Client: The target is a HEPN domain-containing protein from a Euryarchaeota archaeon: MAIRPETKVWWGQAQRDFAIARLTHGERAYDAAVFFCEQASQKALKALILHRTAKMPPRIHNLPELGRLVGVPAKLSRFLAELQPHYIRTRYPDAAGAVTNKIYDGRLSLHFQRGTEKVLDWVRSRLR

The starting minibinder is: SEEEKKIEKFFKELVKAFMKIARKKKSEKAQGLLVQKLMEVLQEFNQEADYGSIEEAFEEFMKKAKKNE

Predicted complex (target, then binder):
């Protein structure tokens, strides 16, 4: 099954978001790294939805729901649930500050990067 | 691909330059606001994904950064 141009766009952006997560981690911007892990996971799952259905992905930001739509393994479903709250937290830092080293450190960033890599690997295997 | 390598190099240099500025801020709040701006800029550039436009934006950013020094 050939990969459609639209699917390639979503998948390419997911891979680039993950590369950005690694770059921002390397500069100790751990909140940015976690944000881009969430973005990479979201776009990868949407790429797979588009690949299988030939329909535009839903305008959903809920990672566990996207994972259910494509049937991710239980371990990845739990990872997506763990990552989901950081979509809000990294995007809308409040009076707790503009998100600091207190919440996001290198260990947490690497944890989310490892899980995100597994999500991307799983999606890649399903794209052909 | 060669184009994807150029884009990744651009993002690497952008992140490095921006974080150099952010680290000079004395307030964690000010550092965080700059990181938020970086996240927005990186997100916008990823959506545009056209190497020529990204290269021009990077050159313009570096010109402004030099002027502010």
């Amino acid at each position: 099954m050939a990969i459609r141009p639209e699917t390639k766009v979503w998948w390419g952006q997911a891979q680039r978001d993950f590369a950005i997560a690694r770059l921002t981690h390397g500069e100790r911007a751990y909140d940015a790294a976690v944000f881009f892990c969430e973005q990479a996971s979201q776009k990868a799952l949407k790429a797979l939805i588009l690949h299988r259905t030939a329909k535009m992905p839903p305008r959903i930001h809920n990672l566990p729901e996207l994972g259910r739509l494509v049937g991710v393994p239980a371990k990845l479903s739990r990872f997506l649930a763990e990552l989901q709250p950081h979509y809000i937290r990294t995007r809308y830092p409040d009076a707790a500050g503009a998100v600091t080293n207190k919440i996001y450190d290198g260990r947490l960033s690497l944890h989310f990067q490892r899980g995100t890599e597994k999500v991307l690997d799983w999606v890649r295997s399903r794209l052909r | 691909s060669e184009e994807e390598k150029k884009i990744e190099k651009f993002f690497k240099e952008l992140v490095k330059a921006f974080m150099k500025i952010a680290r000079k801020k004395k307030s964690e709040k000010a550092q965080g606001l700059l990181v938020q701006k970086l996240m927005e800029v990186l997100q916008e550039f990823n959506q545009e994904a056209d190497y020529g436009s990204i290269e021009e934006a990077f050159e313009e950013f570096m010109k402004k950064a030099k002027k502010n020094e």

Consultant: All structures and effects on binding here are computed from a model's view of the interface, not measured.

Client: What does N46D/Q47N do to the binder? Asn46 hydrogen-bonds to the target's Arg16, Asp17 and Gln13 backbone, while Gln47 grazes Gln13.

Consultant: It underperforms badly in silico, with no reliable binding pose. A likely reason is that Asp46 puts a negative charge beside target Asp17, though the swaps aren't separated.

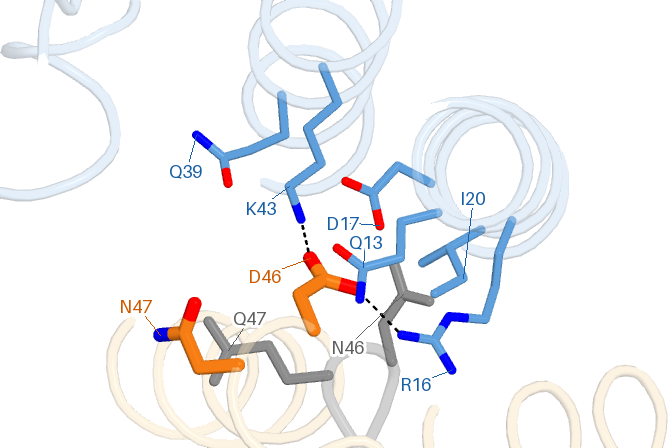
N46D/Q47N near target Gln13, Arg16 and Asp17, with old side chains gray, new ones orange and target residues blue. Each close-up shows one of several predicted models, with close polar atoms joined by dashes; the discussion ignores those that don't recur across predictions.

Client: And L42Y/A49F? Leu42 rests on target Ile20 and Phe36; Ala49 has no lasting contact.

Consultant: Affinity is expected to fall sharply, and the binder cannot be placed with confidence. Tyrosine may be too bulky for leucine's spot, but Phe49 could also contribute.

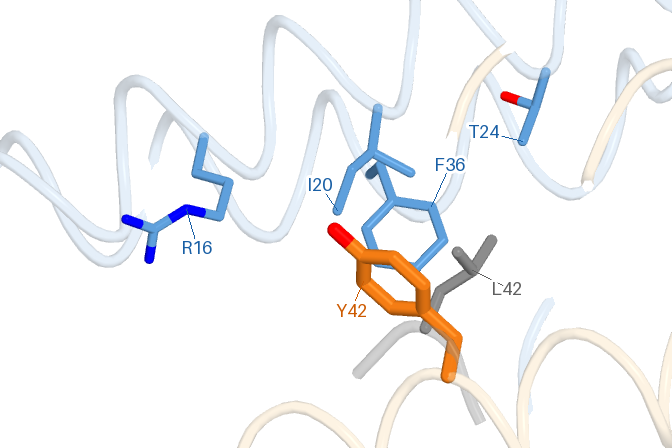
L42Y laid onto the reference pose, near target Ile20 and Phe36.

Client: What about F11I/S27T/Q47E? Phe11 lies against target Arg16 and Ile20, Gln47 brushes Gln13, and loop residue Ser27 has no regular partner.

Consultant: This variant performs about the same in silico. Ile11 also reaches target Leu23, and Glu47 forms a salt bridge with target Lys43, yet these additions bring no net gain.

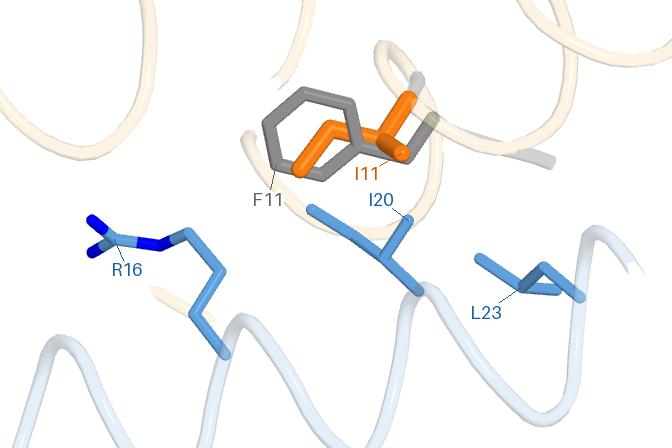
F11I beside target Arg16, Ile20 and Leu23.

Client: In K12R/D50S, the old Lys12 touches target Leu23, and Asp50 makes no consistent contact. How does it fare?

Consultant: It outperforms the start in silico and becomes the reference, the design that subsequent swaps build on. Arg12 still touches Leu23 and Ser50 has no steady partner, so the contacts don't explain the gain.

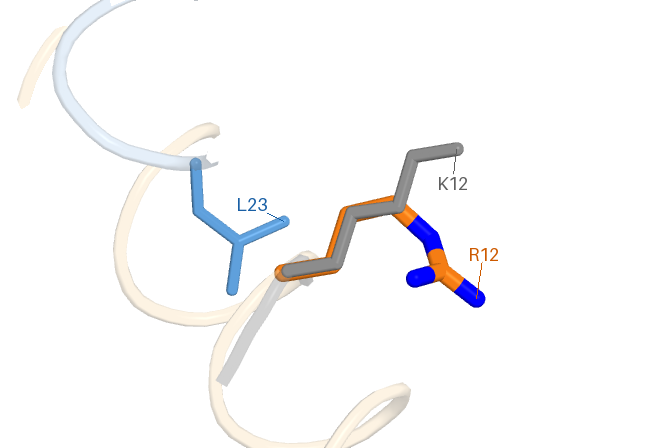
K12R beside target Leu23.

Client: How about V15L/R23N/N46S? Val15 meets target Thr24 and Glu27, Arg23 salt-bridges Glu27, and Asn46 bonds to Gln13, Arg16 and Asp17.

Consultant: That is expected to reduce affinity. The binder sits differently, with none of the new residues steadily engaged. Shortening two polar anchors together may release the original pose.

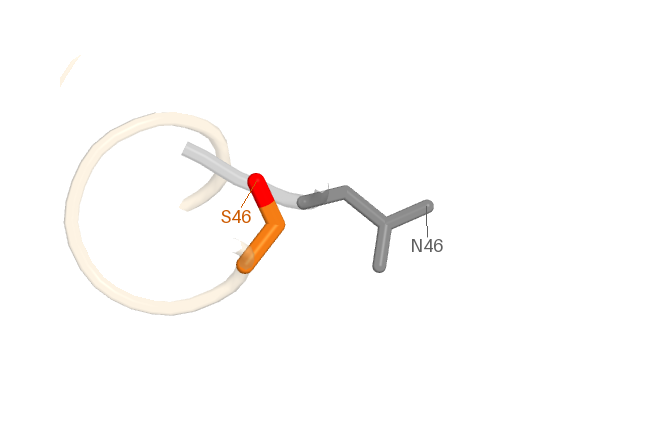
N46S, with the reference laid onto the variant's pose.

Client: And R12K/E28R/L42T? Arg12 touches target Leu23, Glu28 skims Val99 and Asn101, and Leu42 covers Ile20 and Phe36.

Consultant: Predicted affinity is essentially unchanged, so the reference stays. Lys12 and Thr42 keep those partners, and Arg28 remains peripheral. Position 42 apparently tolerates a smaller, uncharged side chain.

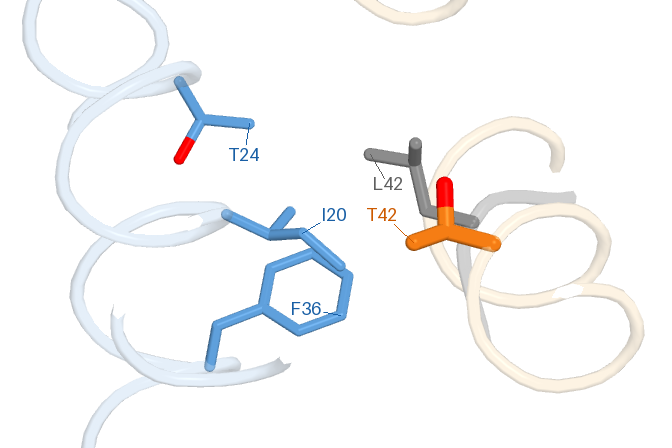
L42T near target Ile20, Thr24 and Phe36.

Client: What happens with R23L/M39S/E40N? Arg23 pairs with target Glu27, Met39 nestles among Ala32, Phe35, Phe36 and Thr90, and Glu40 lacks a stable partner.

Consultant: A large loss of affinity is expected, and no dependable pose emerges. Removing a salt bridge along with methionine's cover of the aromatic patch probably costs too much.

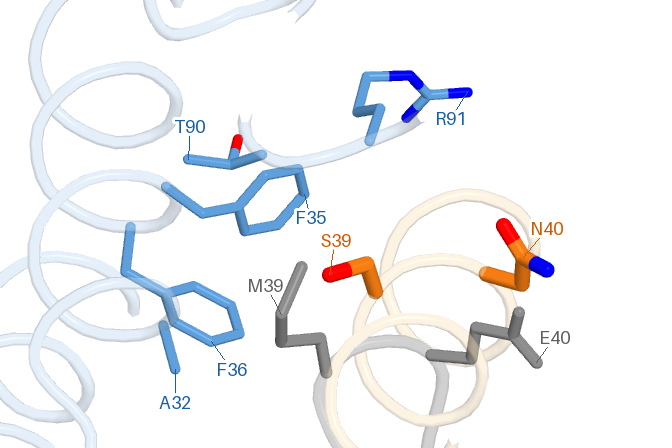
M39S/E40N near target Phe35, Phe36 and Arg91.

Client: And F11M/V15T/E40D? Phe11 contacts target Arg16 and Ile20, Val15 contacts Thr24 and Glu27, and Glu40 is unengaged.

Consultant: This is expected to enhance affinity and becomes the reference. Met11 and Thr15 retain those contacts, with Thr15 adding target Leu23. Asp40 salt-bridges target Arg91, which binder Gln36 and Met39 now also engage. The shorter acid may hold that arginine in place, although no swap can be credited alone.

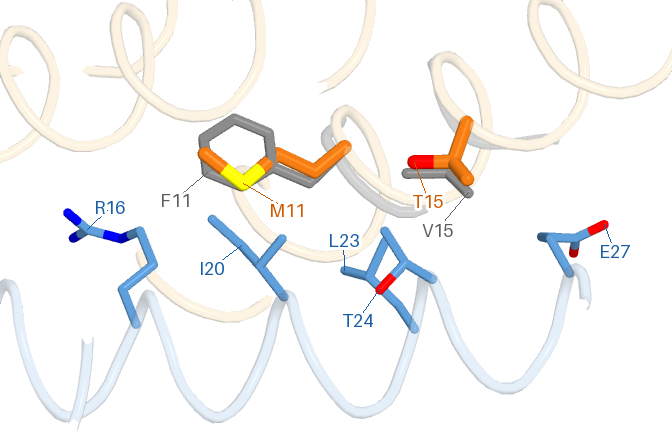
F11M/V15T beside target Arg16, Ile20, Leu23, Thr24 and Glu27.

Client: What of Q36S/N46T/S50Q? Gln36 hydrogen-bonds to target Arg91 and the Thr90 backbone, Asn46 to Gln13, Arg16 and Asp17, and Ser50 to Gln13.

Consultant: It underperforms the reference in silico. Ser36 hardly reaches Arg91, Thr46 hydrogen-bonds only to Asp17, and Gln50 disengages. These sites seem to need a particular reach and shape as well as polarity.

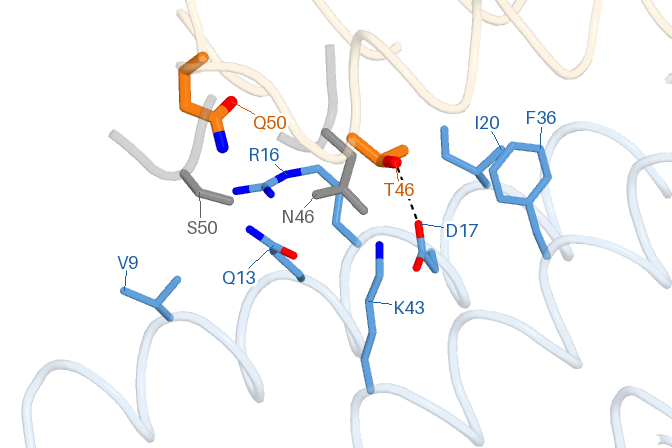
N46T/S50Q near target Gln13, Arg16 and Asp17.

Client: How does I7V/F61Q/K67E do? Ile7 leans on target Arg16; Phe61 and Lys67, on the binder's third helix, have no persistent target contact.

Consultant: It outperforms by a wide margin in silico and is carried forward as the reference. Val7 still meets Arg16, while Gln61 and Glu67 stay off the interface. Elsewhere, binder Arg23 gains a salt bridge to target Glu27 and Gln47 a hydrogen bond to Gln13, but other contacts disappear. The contacts don't readily explain so large a gain.

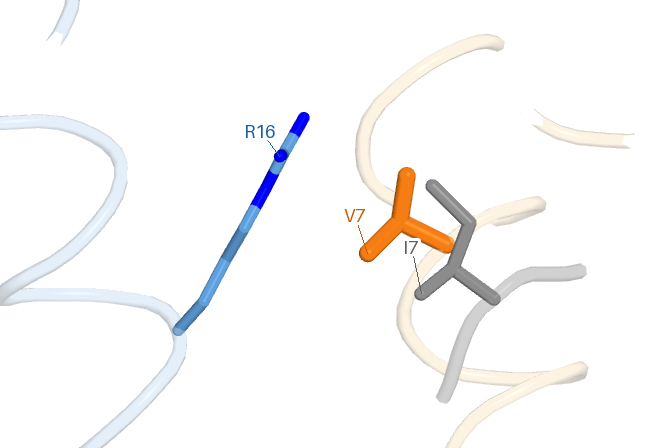
I7V beside target Arg16.

Client: And E3K/V7A/E28D? Val7 sits against target Arg16, which Glu3 only grazes, and Glu28 brushes target Asn101.

Consultant: These swaps are expected to reduce affinity greatly. Asp28 gains a salt bridge to target Lys102, but Lys3 and Ala7 leave Arg16, and binder Arg23 loses its bridge. Alanine may be too short, and lysine may repel the arginine.

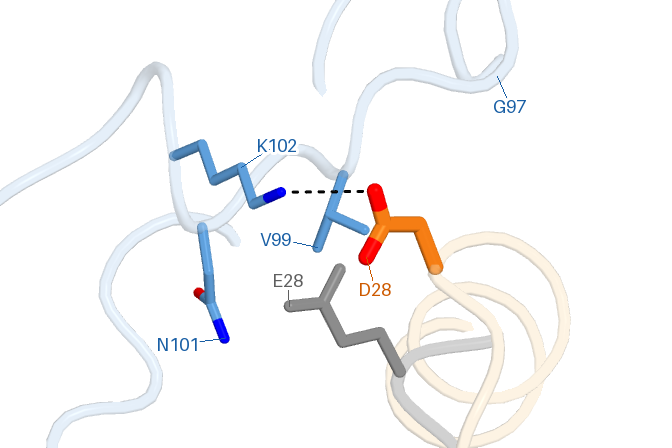
E28D near target Asn101 and Lys102.

Client: What about L38Q/L42K? Leu38 lightly touches target Thr24, and Leu42 lies on Ile20 and Phe36.

Consultant: The variant strongly underperforms in silico. The pose changes, and neither new residue holds a contact. Burying lysine's charge on that hydrophobic patch is probably costly, and Gln38 may add to the problem.

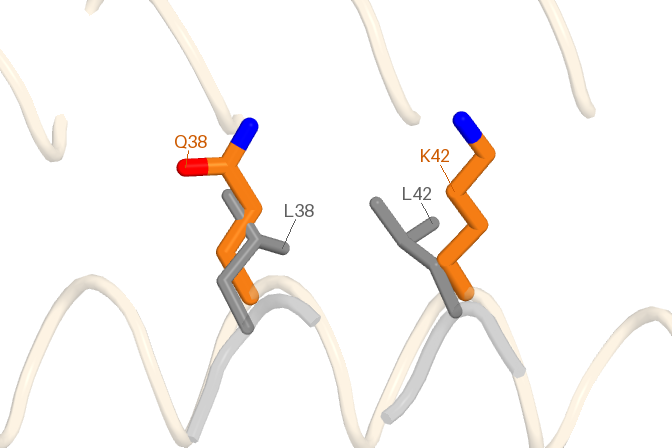
L38Q/L42K, with the reference laid onto the variant's pose.

Client: And M11R/Q47P? Met11 rests on target Ile20, and Gln47 hydrogen-bonds to target Gln13.

Consultant: Expected affinity drops steeply. Arg11 touches target Arg16, Ile20 and Leu23, but brings its positive charge close to that of Arg16. Pro47 loses the hydrogen bond and may distort the second helix. Either could account for the drop.

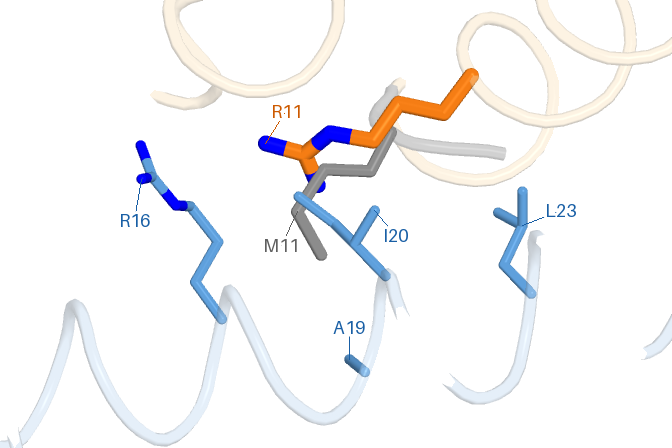
M11R beside target Arg16, Ile20 and Leu23.

Client: How about R12Y/Q36H/S50N? Arg12 touches target Leu23, Gln36 bonds to Thr90 and Arg91, and Ser50 bonds to Gln13 and Arg16.

Consultant: In silico, it underperforms substantially. Tyr12 keeps Leu23, but His36 no longer hydrogen-bonds to Arg91, nor Asn50 to Gln13. Binder Gln47 and Tyr51 lose contacts too, suggesting that the second helix is less well anchored at both ends.

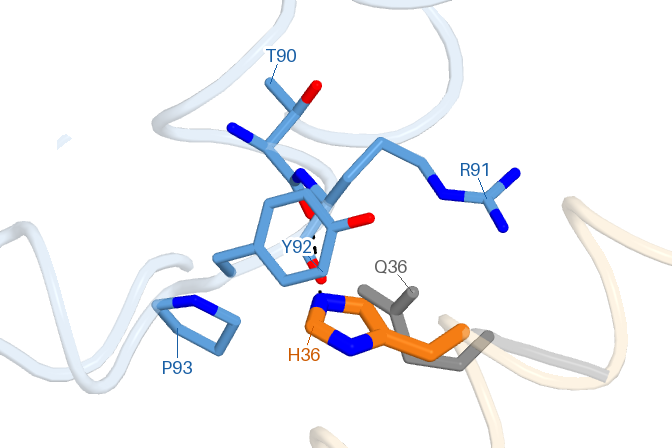
Q36H near target Thr90, Arg91 and Pro93.

Client: What does M11Q/Q36E/Y51E give? Met11 meets target Ile20, Gln36 holds Thr90 and Arg91, and Tyr51 lies against Val9.

Consultant: It is expected to reduce affinity severely. Gln11 still meets Ile20, but Glu36 only touches target Pro93, and Glu51 leaves Val9. Despite its charge, Glu36 forms no bridge to Arg91. The lost hydrogen bonds and aromatic packing plausibly both matter.

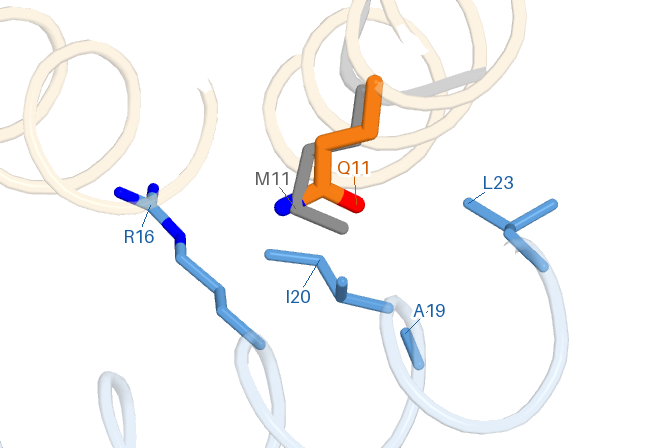
M11Q near target Arg16 and Ile20.

Client: And A49Q/S50G? Ala49 just reaches target Arg16, while Ser50 hydrogen-bonds to Gln13 and Arg16.

Consultant: This variant underperforms heavily in silico. Gln49 remains marginal, Gly50 has no steady contact, and several first-helix contacts shift. Glycine lacks serine's hydroxyl and tends to loosen helices, which may explain the result.

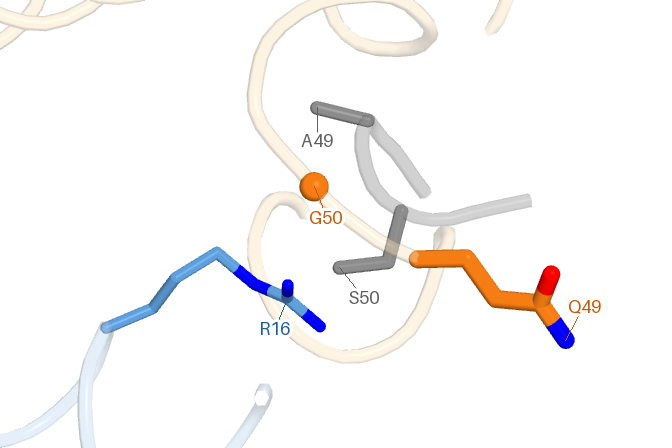
A49Q/S50G near target Arg16, with the reference laid onto the variant's pose.

Client: Which design comes out best overall?

Consultant: The one carrying I7V/F11M/K12R/V15T/E40D/D50S/F61Q/K67E. It far outperforms the start in silico, with a confidently predicted interface.

Its sequence is: SEEEKKVEKFMRELTKAFMKIARKKKSEKAQGLLVQKLMDVLQEFNQEASYGSIEEAFEEQMKKAKENE

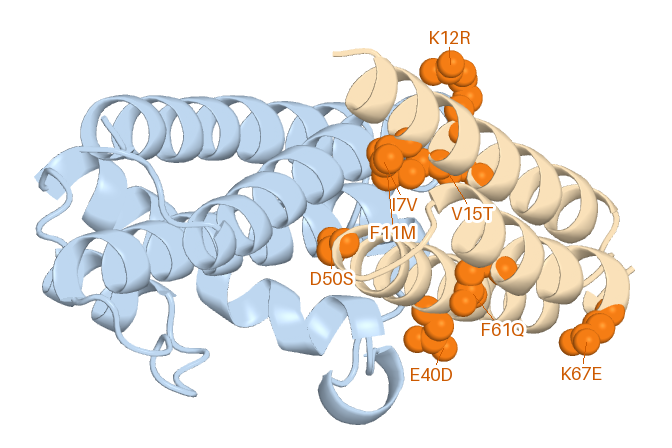
The final complex, with the target pale blue, the binder pale orange and side chains that differ from the start as orange spheres.

Client: What does this target want from a binder?

Consultant: The predictions favor a hydrophobic center flanked by polar anchors, though swaps came in groups, so individual roles are inferred. On the binder's second helix, Met39 covers target Phe35 and Phe36, while leucine or threonine at 42 meets Ile20 and Phe36. On one side, binder Gln36, Asp40 and Gln43 engage target Arg91. On the other, binder Asn46, Gln47 and Ser50 bond to the target's Gln13, Arg16 and Asp17 cluster, with Tyr51 against target Val9.

On the first helix, they favor nonpolar side chains at 7 and 11 against target Arg16 and Ile20, a compact residue at 15, and Arg23 paired with target Glu27. They disfavor variants with positive charge at 11 or 42, an acid at 36 or 46, a bulky ring at 42, very small residues at 7 or 39, or proline or glycine in the second helix's polar stretch.